Mutating a minibinder against a WxL domain protein

The target is a WxL domain-containing protein from Limosilactobacillus, possibly a single domain of it. Its binding site consists mostly of strands and loops. The binder, 91 residues long, lays its first strand along this site, with further contacts from its first helix, second strand and loops.

Target sequence: MTLALPAPFIQADDNNVQSKSTATLTLDSNDTHLSLDAVPSFPFGTVKAGDLLSGKTLTANLSNNNKVTVTDTRLDSKGWQLAVTTTAFTNNGKTGKTIAGTLGFTPAAFSFADDKAADWTWADTKKLALPNNTHTLIASSTGDQEGTATANIDQATFNATSHDALASGEYTSTLTWNLTANSDPAASN

Starting binder: SNSDGTGIIEGWAFLVIIDDDMPEAQKAIRYEAYELMEEKDEAAQSRGATAISFSQEYDANDNLLRMIVRYTFTDDDGNVRIEIEEFEFEN

This is the structural model for those sequences.
Amino acid sequence: MTLALPAPFIQADDNNVQSKSTATLTLDSNDTHLSLDAVPSFPFGTVKAGDLLSGKTLTANLSNNNKVTVTDTRLDSKGWQLAVTTTAFTNNGKTGKTIAGTLGFTPAAFSFADDKAADWTWADTKKLALPNNTHTLIASSTGDQEGTATANIDQATFNATSHDALASGEYTSTLTWNLTANSDPAASN
Amino acid sequence: SNSDGTGIIEGWAFLVIIDDDMPEAQKAIRYEAYELMEEKDEAAQSRGATAISFSQEYDANDNLLRMIVRYTFTDDDGNVRIEIEEFEFEN
């Protein structure tokens, strides 16, 4: 007489005789975006009033906060534009004390995390007027590449061109970096 | 216009003007304030701030009394939160 083996309680449960293996890749649109992730700061240090008045070129003491980082992972990206507006150097505590001039910068090429060069380009202009309340285009992409890329700023300079009555103190220029998505290529004027 | 900007970060450039005739104790406080500005600026982006600003208060003798650091946090919906740090300097 055949002994009834306890049915292997798992014997038929692994039965994928008719299972069809399909590989479905679904992109999570929540992870697709355009973002500005880092912008540089330009610390010019402590400066003697006489050096500023004589028109000496100031050089920034750049730190790790010397990068422009952009992420573009949008499906069907049309690229982007990065623009800047600026204020004059303004005394943080003394009303009406400002220093106008030109901030120059030397950017490296954009690269991805794996050191692959990005097709993201700097505009020809590497100078920012302080102040300028009109957007200055400084970088762009046409959307042929996607990912996160960084460009270091290797050097920055400042040359004063005008000032109100000069005062000692802490001066700040605000740079407003604006990243915008490109629309249709026919968006020219 | 570009009011729908996908990412806006306020960065900044900064400098400190001193006078050689300024008392050494007063200069020392200005160097401390400058180093603090650098520290807070470097930290601001890693904290997710979209803007930072500084204001300073001086007395009639040009002594730096106080610095206020203001952080702006703007979420994806455009909601704004302000965080303030205040530093007093002893003269």

All structures and binding changes here are computed predictions, not laboratory measurements. Each candidate is made from the baseline, the best design so far, and its mutations are carried forward only if it outranks that baseline.

The first candidate carries M37Y, replacing a helix methionine that rests against target E170. It is predicted to attach less firmly. The tyrosine keeps that contact and hydrogen-bonds to target N92, but binder Q56 loses its backbone bond to N92, so the ring may disturb its neighbours.

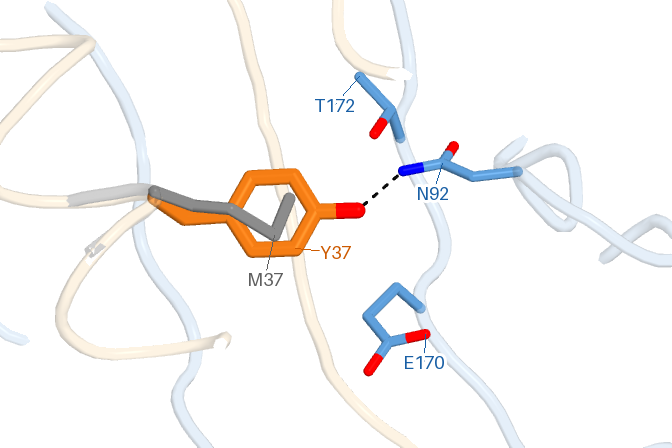
M37Y near target N92, E170 and T172, with the old binder laid onto the new pose, the old side chain gray, the new one orange and target residues blue. These views use one predicted model apiece and draw its polar contacts as dashes; the text goes by what most predictions agree on, which may be fewer bonds.

L64H changes a loop leucine that only grazes target E170. In the model, this candidate binds like the baseline. Histidine stays just as peripheral, which probably explains the indifference.

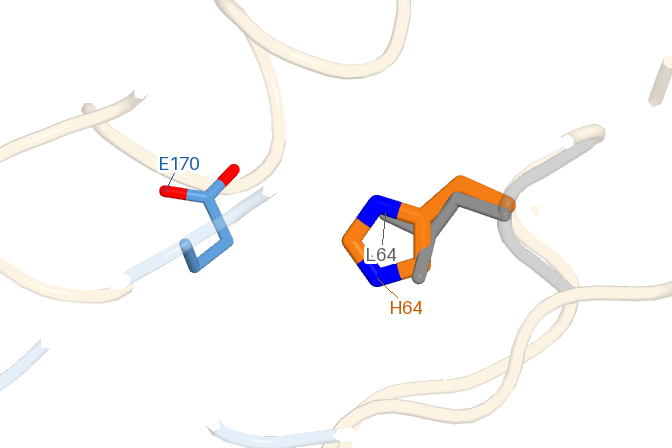
L64H beside target E170.

G7K adds a side chain to a first-strand glycine whose backbone bonds to target L179. Predicted binding is, tentatively, unchanged. The bond persists and the lysine reaches target L34 and S35, contacts that seem to add little.

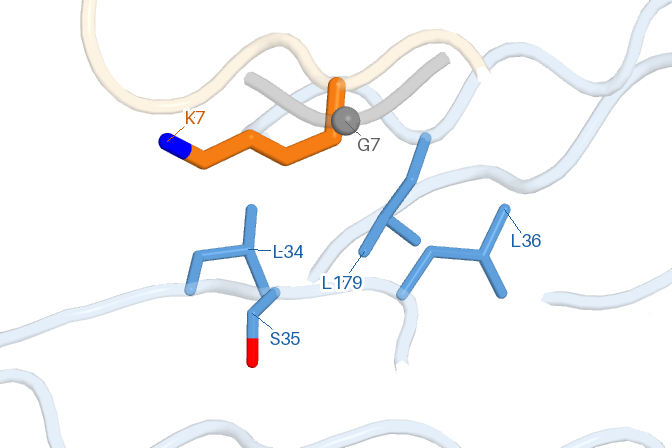
G7K with target L34, S35, L36 and L179.

N2K and D62H alter two binder loops. N2 has no steady partner, while D62 forms a salt bridge with target K94 and a hydrogen bond with target S168. The candidate is expected to attach less firmly. The lysine just brushes target H33, and the histidine holds no lasting contact. The lost charge pair is a plausible cause, though neither mutation is tested alone.

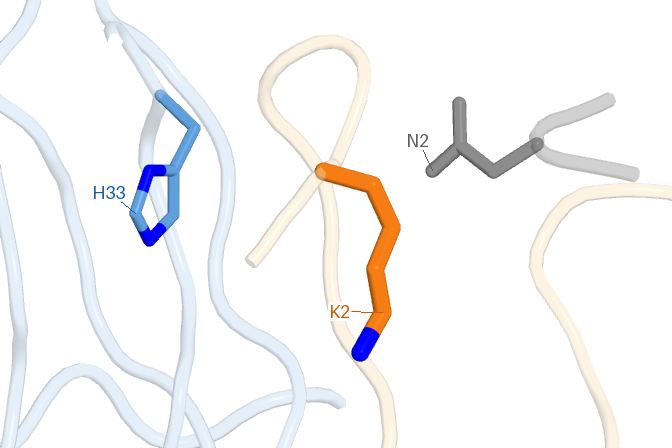
N2K near target H33, with the old binder laid onto the new pose.

L15I comes with I18G. In the binder's first strand, L15 lies against target F89 and Y171; in the following loop, I18 touches target T46 and makes backbone bonds to target V47 and A49. This candidate is predicted to bind like the baseline. The new isoleucine also reaches target F44 and V47, while the glycine retains only the V47 bond. A gain and a loss may cancel, or both may be minor.

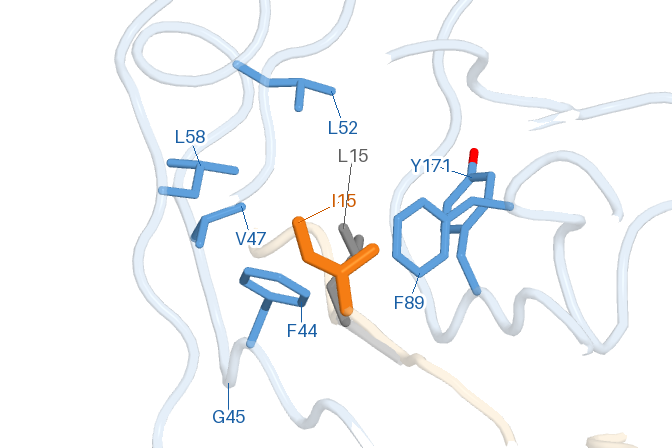
L15I among target F44, V47, F89 and Y171.

I9P replaces a first-strand isoleucine that nestles against target L36 and V39 and pairs with the backbone of target W177. Computed binding appears reduced. A bond to W177 survives, but the side-chain contacts go, as does the bond from binder G7 to target L179. Proline lacks an amide hydrogen and restricts the backbone, so it probably distorts the strand.

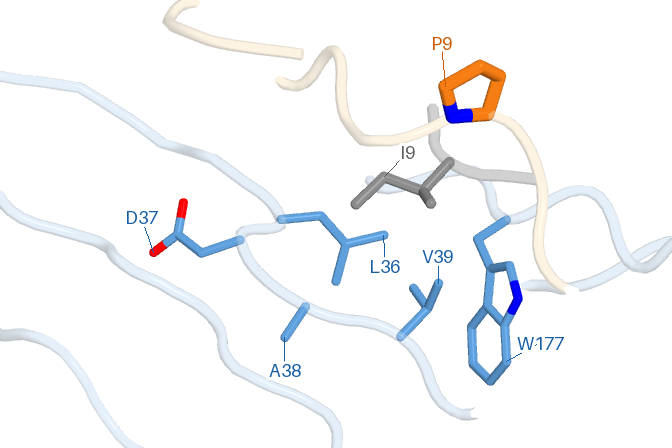
I9P near target L36, V39 and W177.

Q56L changes a second-strand glutamine that touches target N92 and E170 and bonds to N92 through both backbone and side chain. The binder is predicted to hold less firmly. Leucine still touches both residues but makes neither bond, suggesting that nonpolar bulk is a poor substitute on this polar patch.

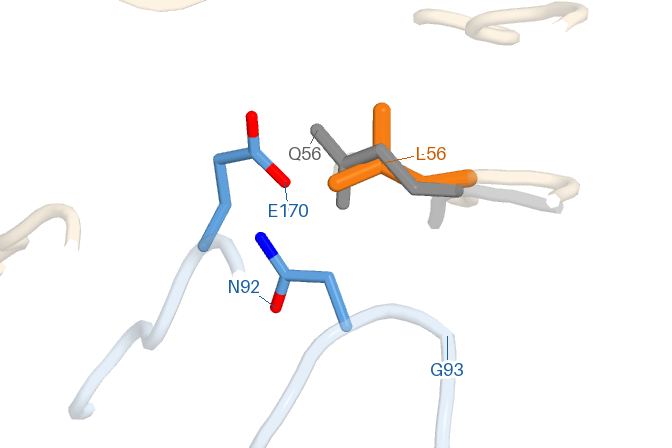
Q56L with target N92, G93 and E170.

E10K and V16Y both fall in the first strand. Binder E10 lies against target T174 and T176, while binder V16 touches target T46 and E170 and bonds to the backbone of target G45 and V47. In the model, the candidate binds worse than the baseline. The lysine loses T176, whereas the tyrosine keeps the valine's contacts and adds target G169. Bonds to target N92 and S168 disappear elsewhere. Either the charge reversal or the extra bulk could be responsible.

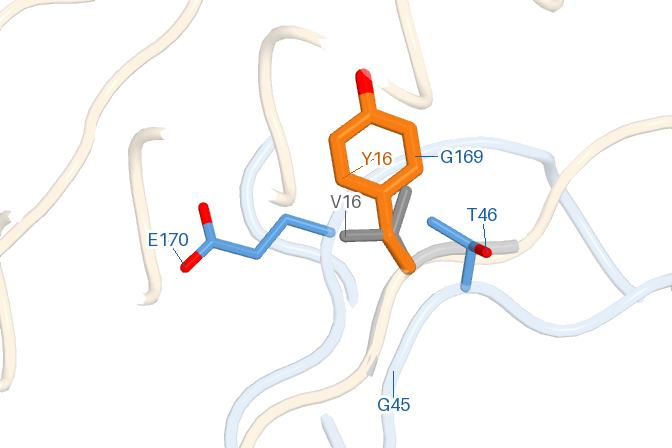
V16Y beside target G45, T46, G169 and E170.

I17E changes the loop residue just past the first strand, where isoleucine sits among target A49, L166, S168 and Y171 and bonds to the backbone of target G169. Predicted binding is, tentatively, much reduced. The binder cannot be placed reliably, so its new contacts are unknown. A charge in this largely nonpolar spot is probably costly to bury.

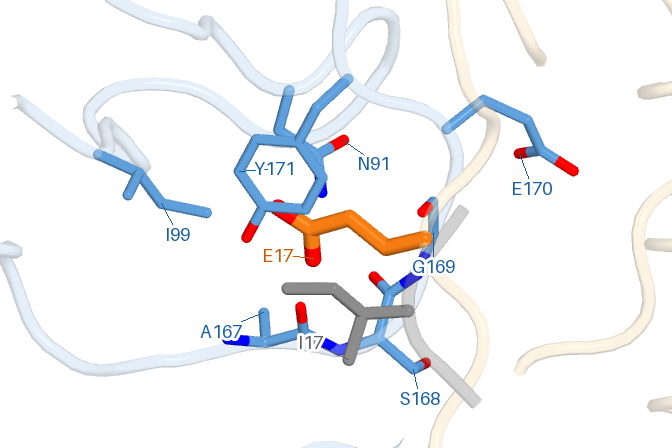
I17E laid onto the earlier design's pose, near target I99, S168, G169 and Y171.

F14L replaces a first-strand phenylalanine whose side chain meets target P43 and whose backbone pairs with target F42 and F44. The binder is expected to attach less firmly. The pairing remains, but the P43 contact is lost and binder L15 loses its side-chain contact with target Y171. Aromatic rings often sit well against proline, which may favor phenylalanine here.

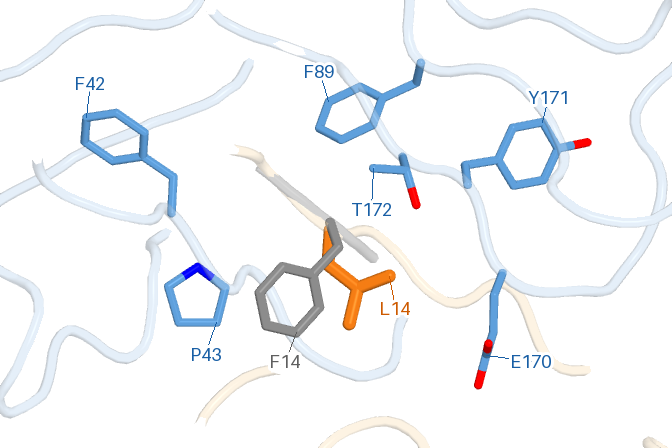
F14L with target F42, P43, Y171 and T172.

I17N puts asparagine in place of the loop isoleucine lodged among target A49, L166, S168 and Y171. The candidate is predicted to bind far worse than the baseline, and no dependable bound arrangement emerges. Since asparagine is neutral, the problem it shares with glutamate is probably the loss of a hydrophobic anchor, more than charge itself.

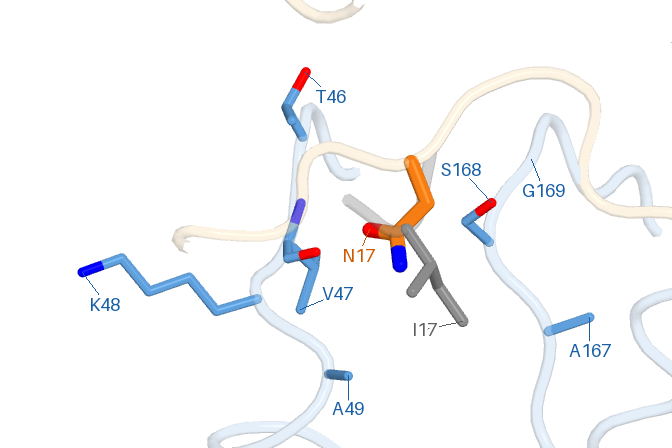
I17N laid onto the earlier design's pose, near target V47, A49, S168 and G169.

W12Y changes a first-strand tryptophan that leans on target T172 and bonds to the backbone of target F42. Computed binding appears greatly improved, and this candidate becomes the baseline. Tyrosine keeps those contacts, adds target T174 and gains a hydrogen bond involving backbone with target S41. The smaller ring may fit better over these threonines.

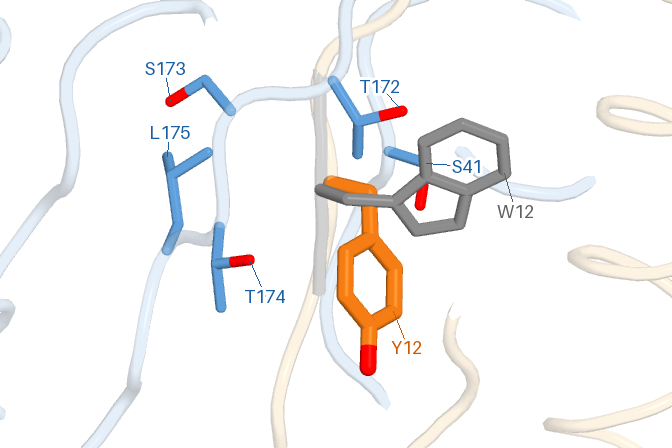
W12Y with target S41, T172 and T174.

M37R and D41S alter the helix, where the methionine touches target E170 and the aspartate hydrogen-bonds to target S41 and N65. The binder is predicted to attach far less firmly. Arginine forms a salt bridge with E170, but the new serine scarcely reaches the aspartate's partners, and contacts with target N178 and A181 vanish elsewhere. The lost bonds or the arginine's size may be to blame; a new salt bridge does not guarantee a gain.

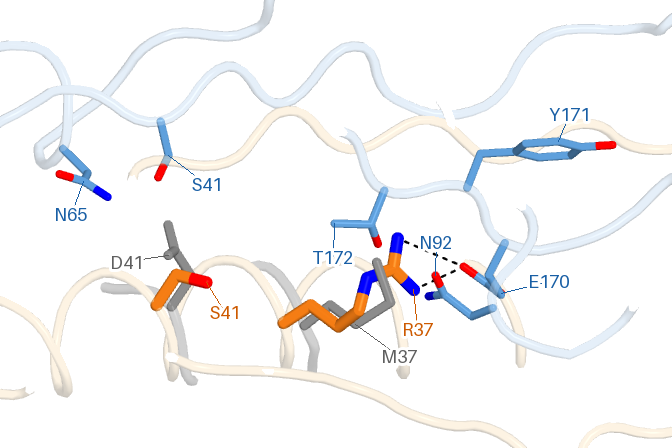
M37R and D41S with target S41, N65, N92 and E170.

F14V is paired with Y34T. Binder F14, in the first strand, now touches target P43 and T172, while binder Y34, in the helix, bonds to the backbone of target F44 and G45. In the model, this candidate binds far worse than the baseline. Valine keeps the strand pairing and P43 but trades T172 for target E170. Threonine loses the tyrosine's bonds, probably because it is too short. The cost cannot be divided between the two missing rings.

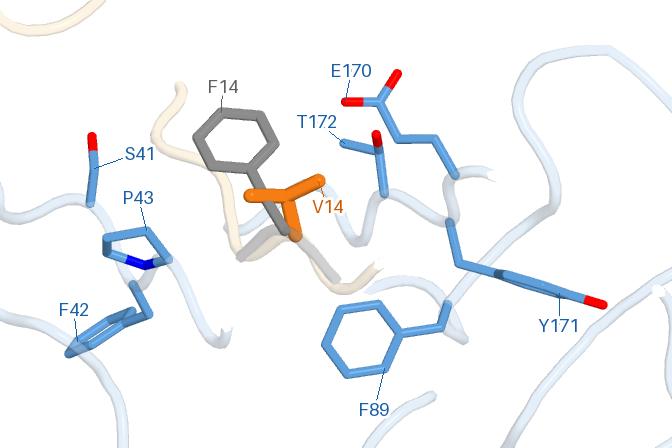
F14V near target F42, P43, E170 and T172.

G5H replaces a loop glycine that makes a backbone bond to target A181. Predicted binding seems unchanged. Histidine exchanges that bond for contact with target H33 and L34, perhaps an even trade.

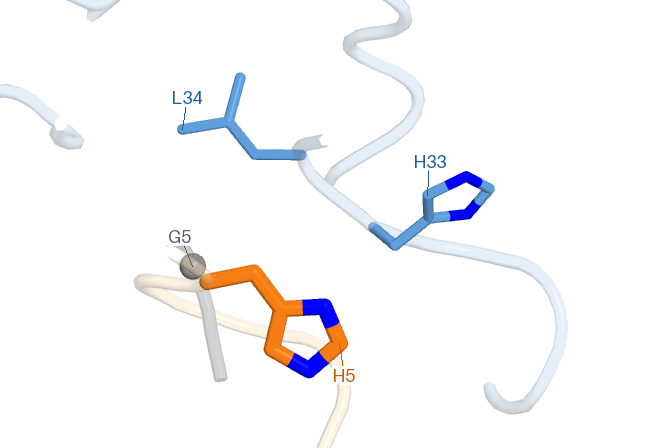
G5H beside target H33 and L34.

R30A shortens a helix arginine that hydrogen-bonds to target S168 and sits near the like charge of target K94. The binder is expected to attach about as firmly as before. Alanine only skims target E170, and relief from repulsion may offset the lost bond.

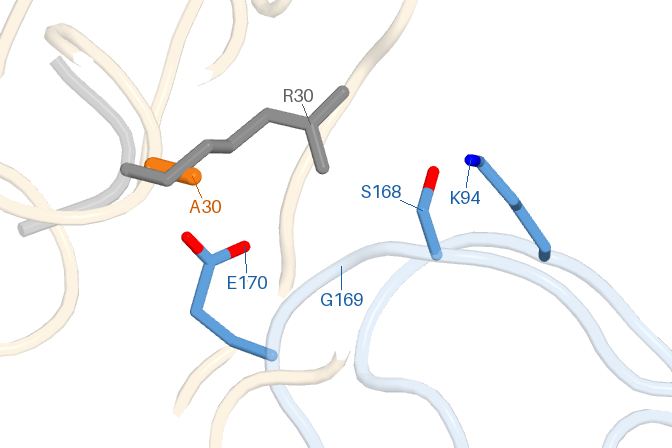
R30A with target K94, S168 and E170.

Y58T changes a second-strand tyrosine that lies against target G93 and K94 and hydrogen-bonds to target E170. The candidate is predicted to bind better than the baseline and takes its place. Threonine makes no steady target contact, but E170 gains a salt bridge with binder R30 and a hydrogen bond with binder Q56. The benefit may be indirect, with removal of the ring freeing E170 for other partners.

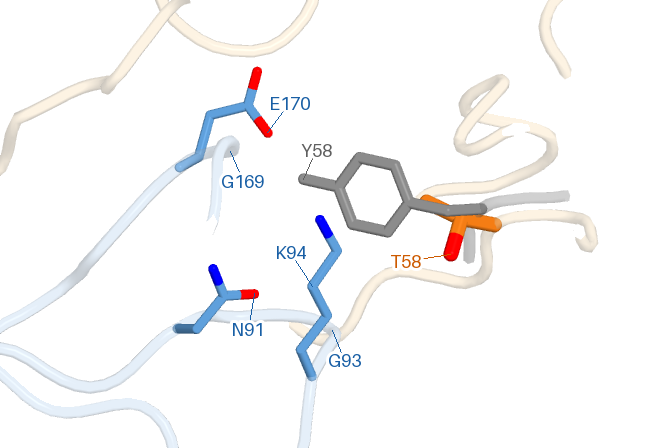
Y58T near target G93, K94 and E170.

Y12L and L15F both lie in the first strand. The tyrosine touches target T172 and T174 and bonds to target S41 and F42, while binder L15 rests on target F89 and Y171. Computed binding appears improved, and both mutations are kept. Binder L12 retains only T174 and the F42 bond. Binder F15 keeps the earlier contacts and extends to target F44, V47, L52, L58 and I99. Better filling of this hydrophobic pocket is a plausible reason, although neither mutation is isolated.

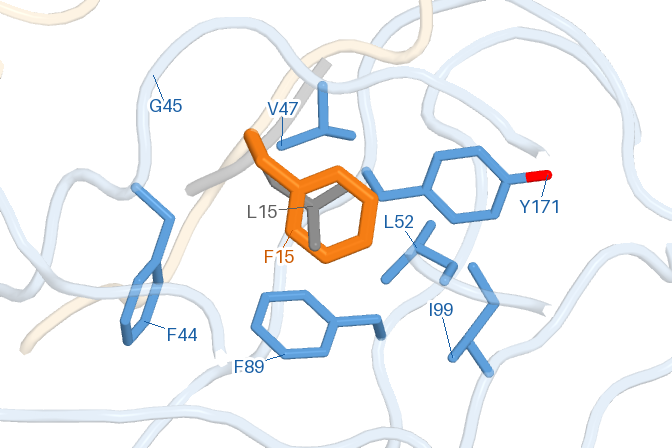
L15F among target F44, V47, L52, F89, I99 and Y171.

This last baseline is the best design overall. It differs from the start by W12L (by way of tyrosine), L15F and Y58T, and is predicted to bind far better, with a confidently modelled interface.

Final binder: SNSDGTGIIEGLAFFVIIDDDMPEAQKAIRYEAYELMEEKDEAAQSRGATAISFSQETDANDNLLRMIVRYTFTDDDGNVRIEIEEFEFEN

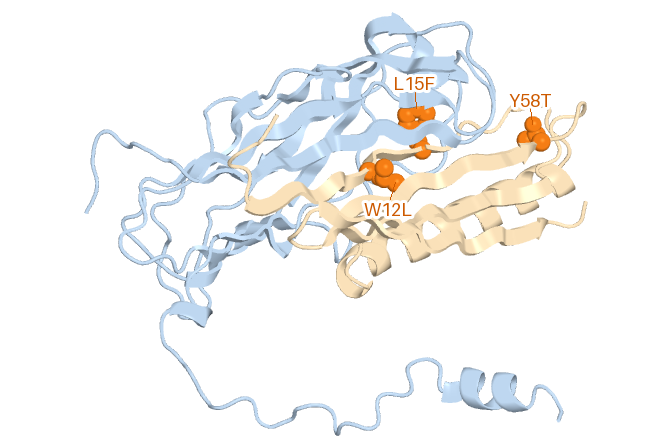
The final complex, with the target pale blue, the binder pale orange and side chains that differ from the start as orange spheres.

The predictions favor a binder whose first strand, positions 7 to 16, pairs with target backbone on both sides, along Y171 to L179 and F42 to V47. They favor hydrophobic side chains on and just beyond that strand: isoleucine at 9, phenylalanine at 14 and especially isoleucine at 17. At binder position 12, tyrosine is preferred to tryptophan, and leucine does well when combined with a pocket-filling phenylalanine at 15.

Around the strand, the favored designs keep the binder's hydrogen-bonding Y34, D41, Q56 and D62, although only Q56 is tested alone. They also keep methionine at 37 and prefer the smaller threonine to tyrosine at 58. Binder positions 5, 7, 30 and 64 tolerate the mutations tried. The predictions argue against proline at 9, a polar or charged residue at 17, a smaller aliphatic side chain at 14, and judging any mutation solely by the contacts it adds.